Designing an antibody Fv against oyster transmembrane protein 254

The target's very first residue, a methionine, lies within the binding site, where the two ends of the chain come together with a loop and short helical stretches from its middle. The target is transmembrane protein 254 from Ostreidae, possibly a single domain of it. All structures and binding outcomes here are computer predictions, not measurements.

Target sequence: MADANYFRFVNVGWAILISTGLAVLAWSYHDPEGIPWIFGPLGQLGTFLGKTYPKVIKNIYYGTIVIHVLEALYSIKVCSDKGLSSSATGKWFLQTFVFGFASFLQLNKAKKVKLT

Starting Fv: VH: QVQLLESGGKLVKPGGSLRLSCAASGFTVSEYHMIWIRQAPGKGLEWISYIAANGKIIIYADSLMGRFTISRDNAKNSLYLQMNSLRTEDTAVYYCAREGKNEYYYYGGAAVYTHWGQGTLVTVSS VL: DIVMTQSPLSLPVTPGEPASISCRSSQSLVDDDGDTYLEWYLQKPGQSPQLLIYLASKRFSGVPDRFSGSGSGTDFTLKISRVEAEDAGVYYCMQSYDDPLTFGGGTKVEIK

Computed backbone of the complex, before any changes:
Amino acid sequence: MADANYFRFVNVGWAILISTGLAVLAWSYHDPEGIPWIFGPLGQLGTFLGKTYPKVIKNIYYGTIVIHVLEALYSIKVCSDKGLSSSATGKWFLQTFVFGFASFLQLNKAKKVKLT
Amino acid sequence: QVQLLESGGKLVKPGGSLRLSCAASGFTVSEYHMIWIRQAPGKGLEWISYIAANGKIIIYADSLMGRFTISRDNAKNSLYLQMNSLRTEDTAVYYCAREGKNEYYYYGGAAVYTHWGQGTLVTVSS
Amino acid sequence: DIVMTQSPLSLPVTPGEPASISCRSSQSLVDDDGDTYLEWYLQKPGQSPQLLIYLASKRFSGVPDRFSGSGSGTDFTLKISRVEAEDAGVYYCMQSYDDPLTFGGGTKVEIK
Repeated sequence: MADANYFRFVNVGWAILISTGLAVLAWSYHDPEGIPWIFGPLGQLGTFLGKTYPKVIKNIYYGTIVIHVLEALYSIKVCSDKGLSSSATGKWFLQTFVFGFASFLQLNKAKKVKLT
Repeated sequence: QVQLLESGGKLVKPGGSLRLSCAASGFTVSEYHMIWIRQAPGKGLEWISYIAANGKIIIYADSLMGRFTISRDNAKNSLYLQMNSLRTEDTAVYYCAREGKNEYYYYGGAAVYTHWGQGTLVTVSS
Repeated sequence: DIVMTQSPLSLPVTPGEPASISCRSSQSLVDDDGDTYLEWYLQKPGQSPQLLIYLASKRFSGVPDRFSGSGSGTDFTLKISRVEAEDAGVYYCMQSYDDPLTFGGGTKVEIK
């Protein structure tokens, strides 16, 4: 049986990777020339794609948002199937909206309640 | 402070019905998994039933054969056990229990029951 | 259902001496992450059960360090390094791996 208040933060490595990718993607869409130099070759790729292929970046940007919204909504069902409290479900929803599948790597570790 | 207080245990004839109450204080009952456990005189512990924090998942021990119903009243912050068709083997002290809070300690992915009431004695005898 | 078997049934102990209680499960209690879902409870005379050990080996808050749990898979041991008078009571192992929750038959520790 899962702990009703089970919540675990995403792995730090995944959190860094996803946050970096989302930041570069957002800059590539909104301000490709403003990407900080600290992002190195990834930032240079973001600048190039945002300037040269703005329609592709736009589709990726909104597609990412849609996928994260769908994943966050699905996390509510997963939390319900595990019997989690509304407080814990809210935490999973917010984390899954930001980190998507990496959040599910932690959520799926919670034991399901056996159904009759 | 977290407290659980069972009540309603008394002497009942076989075939009778009885409703036990578990009054919770110091926490919101709908935020935790709650269980009923019983202990026959001089015997070990037996899990009876379970209600998940979200209220959507309820499980009973097969040995009860559908005679007991767990329920919860969130407004009264209370847990209930309706016992029907009572038998002499249902004679026991009945405990309610709450899972532990997972603030600083990882209990694994499973609920661990850390808070127990004092129990209420149900005697089924003719 | 997972059957939990405890031994011994009764354990008289001289104060200051060690005690060891065994628990065996009918199947492995280890999940895919390596966590072992075995708890130990103490029921002192006239009291409700209290948690001692969770995840087979971790002491619950406020439990003295003379209590230690060990084992994995199907075989588990609770050890009390130096038994005190307040340790008298019935010790239960419980599995939280799968529904329904099941308890061992109990081990009564008596102070001689």

Numbering runs sequentially along each chain. Antibody residues are marked VH or VL, and unmarked residues belong to the target. Each design is compared with the parent, the best design up to that point.

1. This design changes VH lysine 56 to tyrosine and VH glutamate 99 to tryptophan. VH Lys56 grazes Ser80, while VH Glu99 rests on Ala4 and hydrogen bonds to its backbone, close to the like charge of Asp3. Is the variant predicted to bind more tightly or more loosely than the parent? Result: Far more loosely, and the parent stays. No reliable pose emerges. Tryptophan may crowd the target's N-terminus and forfeit the hydrogen bond, but the two mutations cannot be judged separately.

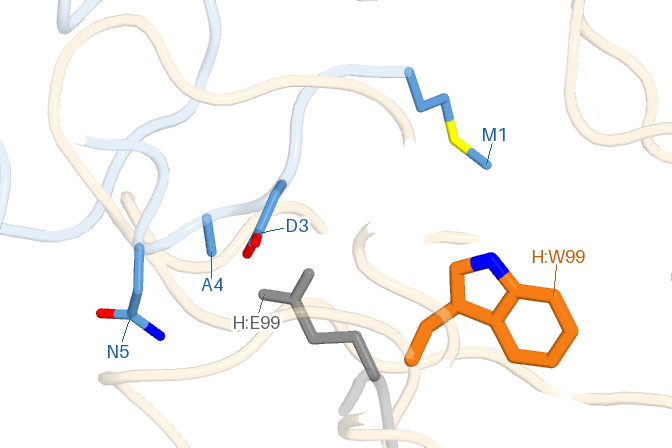
VH glutamate 99 to tryptophan, laid onto the parent's pose near Met1, Asp3, Ala4 and Asn5, with the old side chain gray, the new one orange and target residues blue. Throughout, dashed lines are the polar contacts of just the one model drawn; the text follows the consensus of the predictions, so the two can differ.

2. VL aspartate 98, in CDR-L3, only brushes Lys114. In which direction does changing it to asparagine shift predicted affinity? Result: Neither; affinity is likely about unchanged, and the parent stays. VL Asn98 makes the same faint contact, suggesting that the negative charge contributes little here.

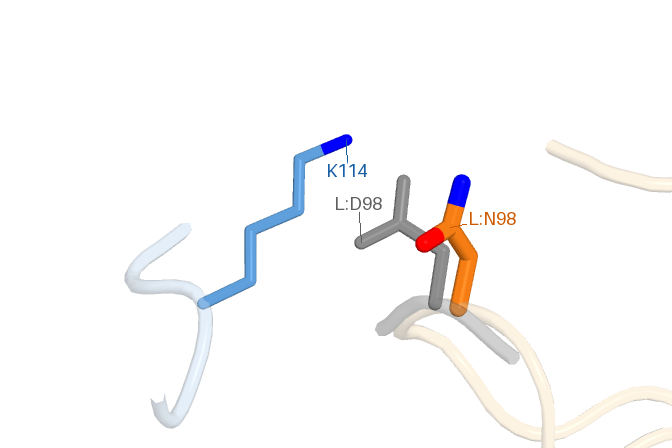
VL aspartate 98 to asparagine, beside Lys114.

3. VH asparagine 102, in CDR-H3, lies against Asp3 and hydrogen bonds to it. Is VH asparagine 102 to glycine worth pursuing for binding? Result: Yes, it is predicted to bind better and becomes the parent. VH Gly102 loses the hydrogen bond and scarcely reaches Asp3, so the contacts do not explain the gain. Glycine may let the loop adopt a more comfortable backbone shape.

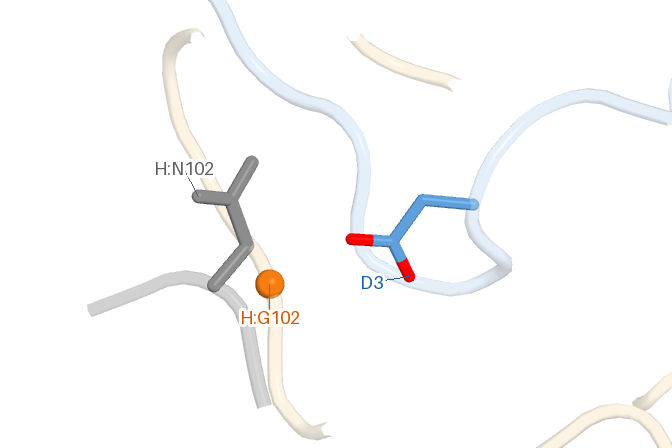
VH asparagine 102 to glycine, beside Asp3.

4. VH alanine 52, in CDR-H2, sits against Gly83. Does changing it to histidine make a weaker predicted binder? Result: Yes, much weaker, and the parent stays. The complex cannot be placed with confidence. Gly83 has no side chain, so the alanine probably lies close to the target backbone, with no room for a ring.

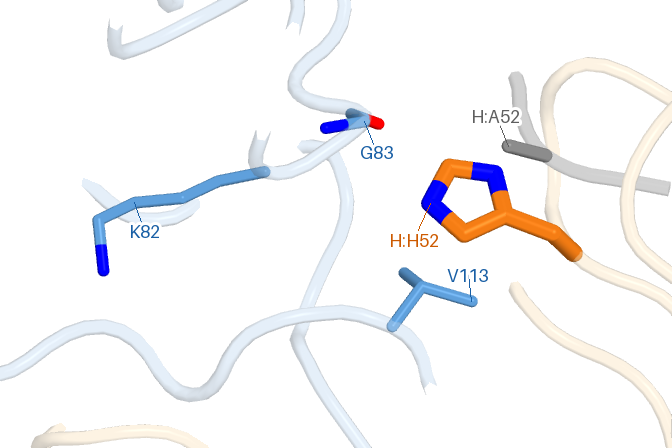
VH alanine 52 to histidine, near Lys82, Gly83 and Val113.

5. VH glycine 102 has only a glancing contact with Asp3. Is VH glycine 102 to lysine expected to give a tighter or a looser binder? Result: A far looser one, so the glycine stays. Although lysine could in principle pair with Asp3, no dependable pose is found. With glycine ahead of both asparagine and lysine, this position seems to favor smallness or backbone freedom over a polar partner.

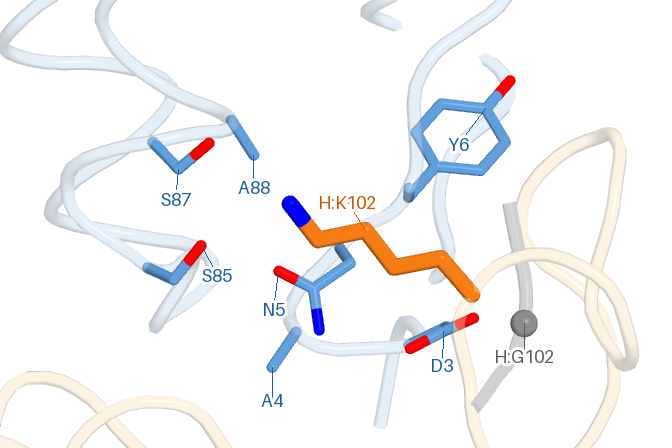
VH glycine 102 to lysine, laid onto the parent's pose near Asp3, Ala4, Asn5, Tyr6 and Ser85.

6. This design pairs VH alanine 111 to arginine with VL tyrosine 37 to arginine. VH Ala111 makes a backbone-to-backbone hydrogen bond with Met1, and VL Tyr37 leans on Lys111. Which way does predicted affinity move? Result: Downward, and the parent stays. VH Arg111 touches Met1 without the backbone bond, the bond from VH Gly109 to Asp3 also goes, and VL Arg37 puts positive charge beside Lys111. Lost backbone pairing, repulsion or both could outweigh the new contacts that appear with Asn5, Tyr6 and Ser85.

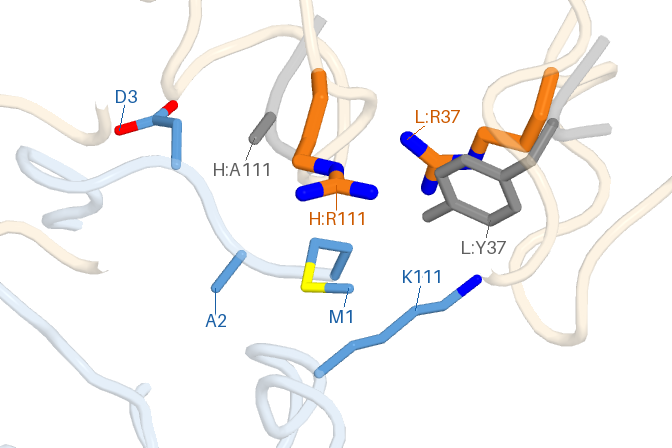
VH alanine 111 to arginine and VL tyrosine 37 to arginine, with Met1, Ala2, Asp3 and Lys111.

7. VH tyrosine 104 skims Phe9, and VH tyrosine 105 has no stable target contact. Is changing both to phenylalanine worth pursuing? Result: Not for binding, which is predicted to be about the same; the parent stays. VH Phe104 now packs against Phe9, and VH Phe105 grazes Arg8. Neither hydroxyl seems needed, and the added packing brings no clear benefit.

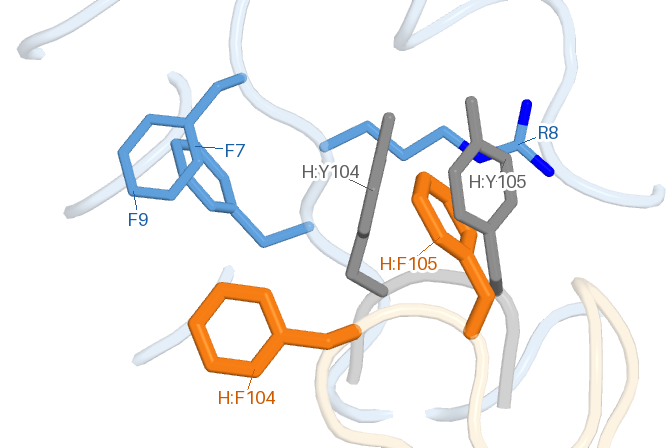
VH tyrosine 104 and tyrosine 105 to phenylalanine, near Phe7, Arg8 and Phe9.

8. In the current parent, VL aspartate 98 lies against Lys114 and forms a salt bridge with it. Does changing it to glutamine weaken predicted binding? Result: Not weaker, just about equivalent, and the parent stays. VL Gln98 hardly touches Lys114, while Lys111 gains a salt bridge from VL Asp31 and a hydrogen bond from VL Tyr37. These may compensate, though design 2 also suggests that the charge is dispensable.

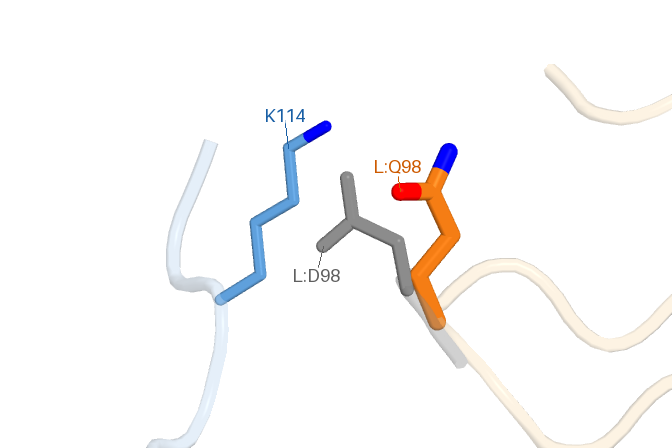
VL aspartate 98 to glutamine, beside Lys114.

9. VH tyrosine 50, in CDR-H2, rests on Met1. Is VH tyrosine 50 to asparagine a tighter or a looser binder in the prediction? Result: Neither; it roughly matches the parent, which stays. VH Asn50 only brushes Met1, and the salt bridge between VL Asp98 and Lys114 disappears. Neither the ring's packing nor that bridge appears essential.

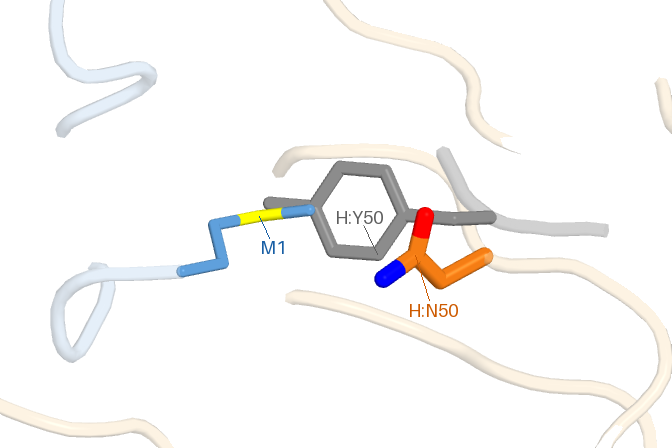
VH tyrosine 50 to asparagine, beside Met1.

10. VL aspartate 33, in CDR-L1, just reaches Lys109. In which direction does changing it to glutamate shift predicted affinity? Result: Neither to any clear degree, and the parent stays. The longer acid keeps the charge and still only grazes Lys109. VL Asp98 again loses its hold on Lys114 at no evident cost.

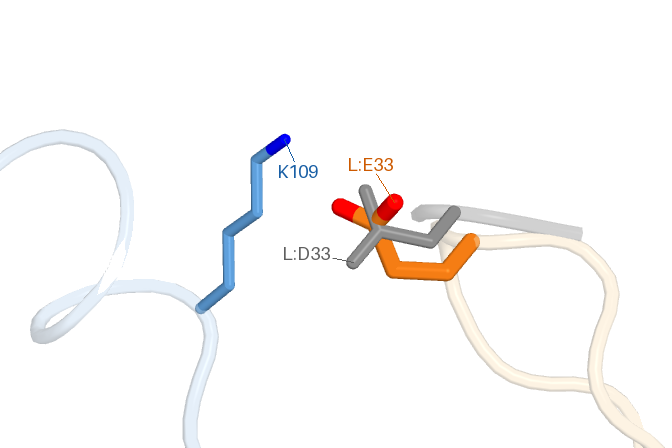
VL aspartate 33 to glutamate, beside Lys109.

11. This design combines VH alanine 110 to valine with VL aspartate 98 to leucine. VH Ala110 lightly touches Met1, Ala2, Asp3 and Lys111, and VL Asp98 has its packing and salt bridge with Lys114. Is the pair worth pursuing? Result: Yes, it is predicted to bind better, and both mutations enter the parent. VH Val110 merely brushes Met1 and Asp3, whereas VL Leu98 packs against Lys114 and Thr116. VL Asp31 and VL Asp33 also gain salt bridges to Lys111. Leucine may suit the hydrocarbon portions of lysine and threonine better than the polar residues tried here, but neither mutation is tested alone.

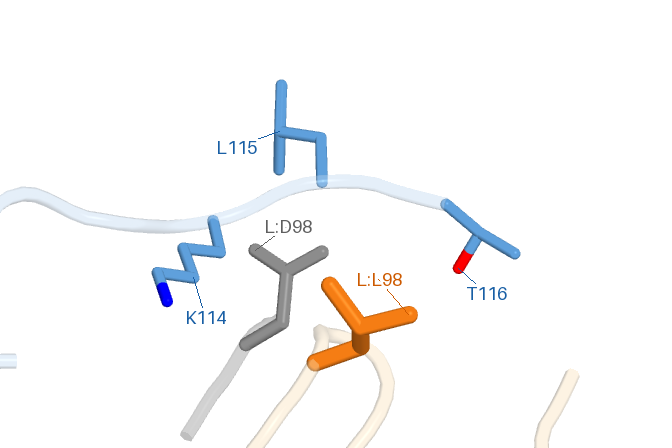
VL aspartate 98 to leucine, with Lys114, Leu115 and Thr116.

12. Here VH alanine 52 to methionine accompanies VH alanine 111 to isoleucine. The first alanine sits on Gly83, and the second pairs its backbone with that of Met1. Is this a weaker predicted binder? Result: Yes, far weaker, and the parent stays. VH Ile111 keeps the backbone bond and adds packing on Met1 and Asp3, but VH Met52 has no lasting target contact. Together with design 4, this points to bulk at VH position 52, without clearing the isoleucine.

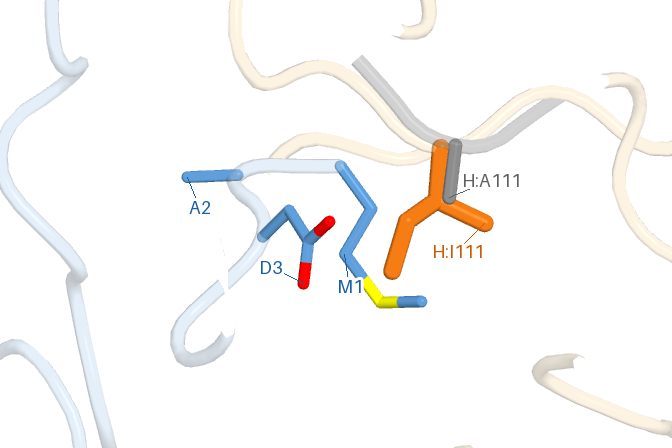
VH alanine 111 to isoleucine, with the parent laid onto the new pose near Met1, Ala2 and Asp3.

13. This design changes VH alanine 52 to glutamate and VL leucine 98 to methionine. The alanine contacts Gly83, and the leucine contacts Lys114 and Thr116. Is predicted binding tighter or looser? Result: Much looser, and the parent stays. There is no trustworthy pose to inspect. Leucine to methionine is conservative, and the other enlargements of VH Ala52 also fare badly, so glutamate is the likelier cause.

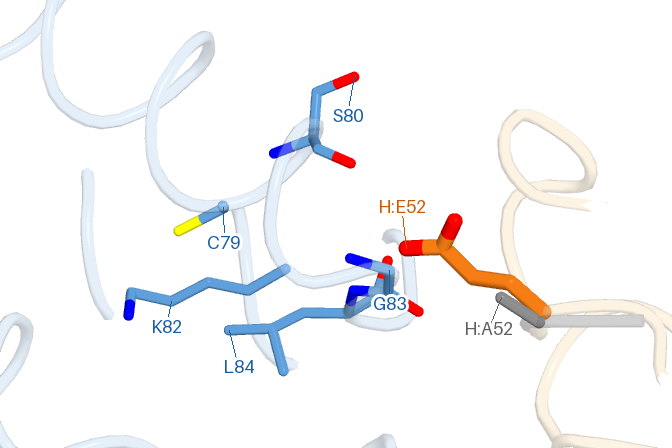
VH alanine 52 to glutamate, laid onto the parent's pose near Ser80, Lys82, Gly83 and Leu84.

14. VH threonine 114, at the base of CDR-H3, makes no consistent contact with the target. Which way does changing it to serine move predicted affinity? Result: Neither way; it is likely about unchanged, and the parent stays. Serine is also out of contact, as fits a position outside the interface, and VH Glu31 loses its packing on Ser85 without evident effect.

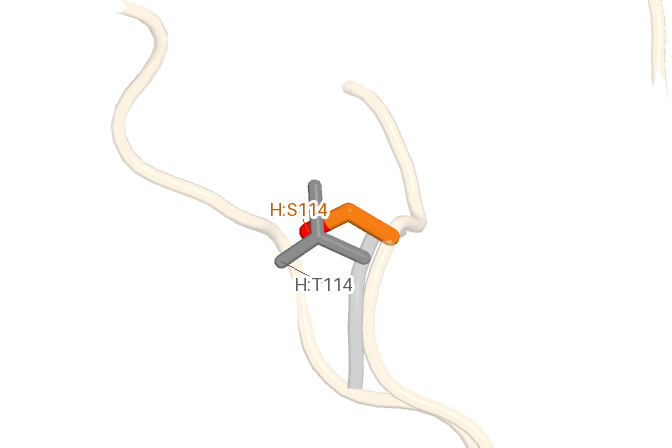
VH threonine 114 to serine, with no target residue close enough to draw.

15. VL aspartate 31, in CDR-L1, forms a salt bridge with Lys111. Is VL aspartate 31 to glutamine worth pursuing for binding? Result: No, it is predicted to bind worse, and the aspartate stays. Neutral VL Gln31 barely reaches Lys111, and VL Tyr97 loses its packing on Lys114. New contacts from VH Tyr50 to Val113 and VL Asp99 to Lys114 do not make up the difference, suggesting that this charge pair matters.

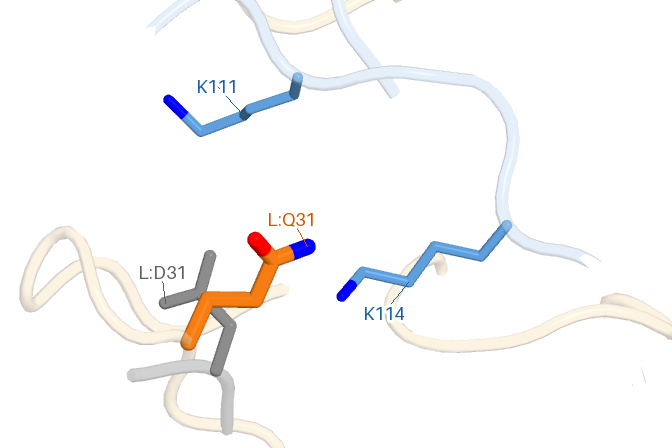
VL aspartate 31 to glutamine, near Lys111 and Lys114.

16. VL aspartate 99, in CDR-L3, hydrogen bonds to Thr116 through its own backbone. Does changing it to leucine weaken predicted binding? Result: Not weaker; stronger, in fact, and it becomes the parent. VL Leu99 packs against Met1, Val113 and Leu115, keeps the existing bond, and adds backbone-to-backbone bonds with Lys114 and Thr116. Leucine probably suits this nonpolar cluster, formed by both ends of the target, and helps the loop settle alongside the tail.

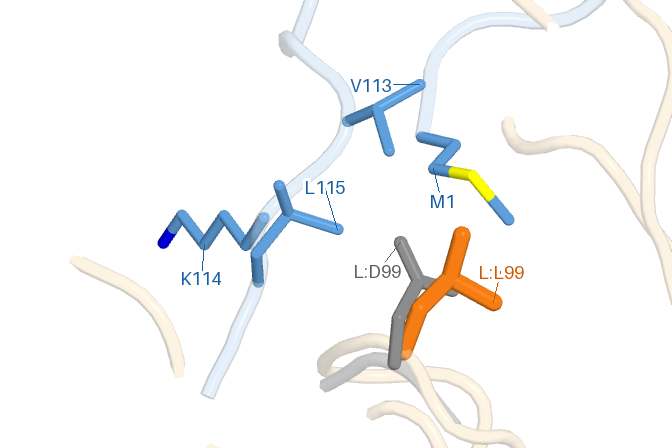
VL aspartate 99 to leucine, with Met1, Val113, Lys114 and Leu115.

17. VH glycine 100, in CDR-H3, is in faint contact with Asp3. Is VH glycine 100 to serine predicted to bind more tightly or more loosely? Result: Neither; it about matches the parent, which stays. VH Ser100 keeps the same faint contact, so a small side chain seems to fit without adding anything.

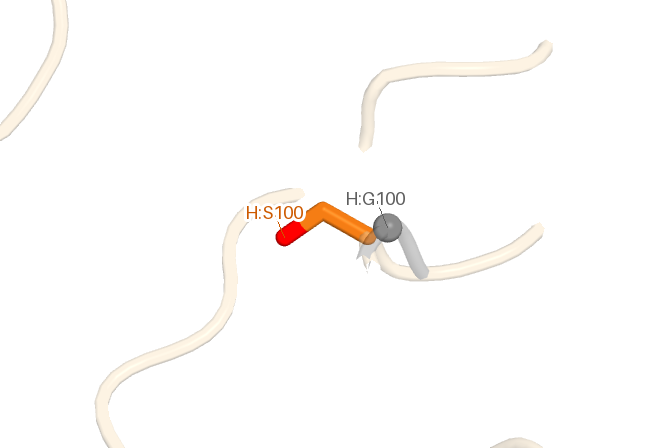
VH glycine 100 to serine, with no target residue close enough to draw.

The best design overall is design 16, which carries VH asparagine 102 to glycine, VH alanine 110 to valine, VL aspartate 98 to leucine and VL aspartate 99 to leucine. It is predicted to bind far better than the starting Fv, with moderate confidence in the modelled interface.

Final Fv: VH: QVQLLESGGKLVKPGGSLRLSCAASGFTVSEYHMIWIRQAPGKGLEWISYIAANGKIIIYADSLMGRFTISRDNAKNSLYLQMNSLRTEDTAVYYCAREGKGEYYYYGGVAVYTHWGQGTLVTVSS VL: DIVMTQSPLSLPVTPGEPASISCRSSQSLVDDDGDTYLEWYLQKPGQSPQLLIYLASKRFSGVPDRFSGSGSGTDFTLKISRVEAEDAGVYYCMQSYLLPLTFGGGTKVEIK

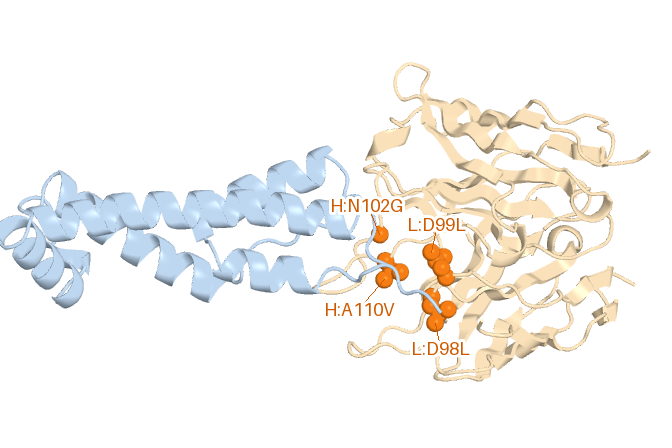
The final complex, with the target pale blue, the Fv pale orange and side chains that differ from the start as orange spheres.

What does this target want from a binder? At its C-terminal tail, the predictions favor nonpolar side chains in CDR-L3: leucine at VL 99 against Met1, Val113 and Leu115 and, less certainly, leucine at VL 98 along Lys114 and Thr116. The tail's lysines differ. A salt bridge to Lys114 looks dispensable, whereas Lys111 favors acidic partners, especially VL Asp31, joined in the final model by VL Asp33, VL Asp35 and a hydrogen bond from VL Tyr37.

The target's N-terminus is held largely through its backbone, by VH His33, VH Glu99, VH Gly109 and VH Ala111, and the predictions favor preserving those hydrogen bonds, with glycine nearby at VH 102. Around Gly83, they favor the small VH Ala52, while VH Asn54 and VH Glu31 supply polar contacts to Ser80 and Ser85 through Ser87 that no design tests directly.

The predictions argue against larger residues at VH 52, lysine at VH 102 and removing the charge at VL 31. Tryptophan at VH 99, tyrosine at VH 56, bulk at VH 111 and arginine at VL 37 also warrant caution, though each is tested only alongside another mutation.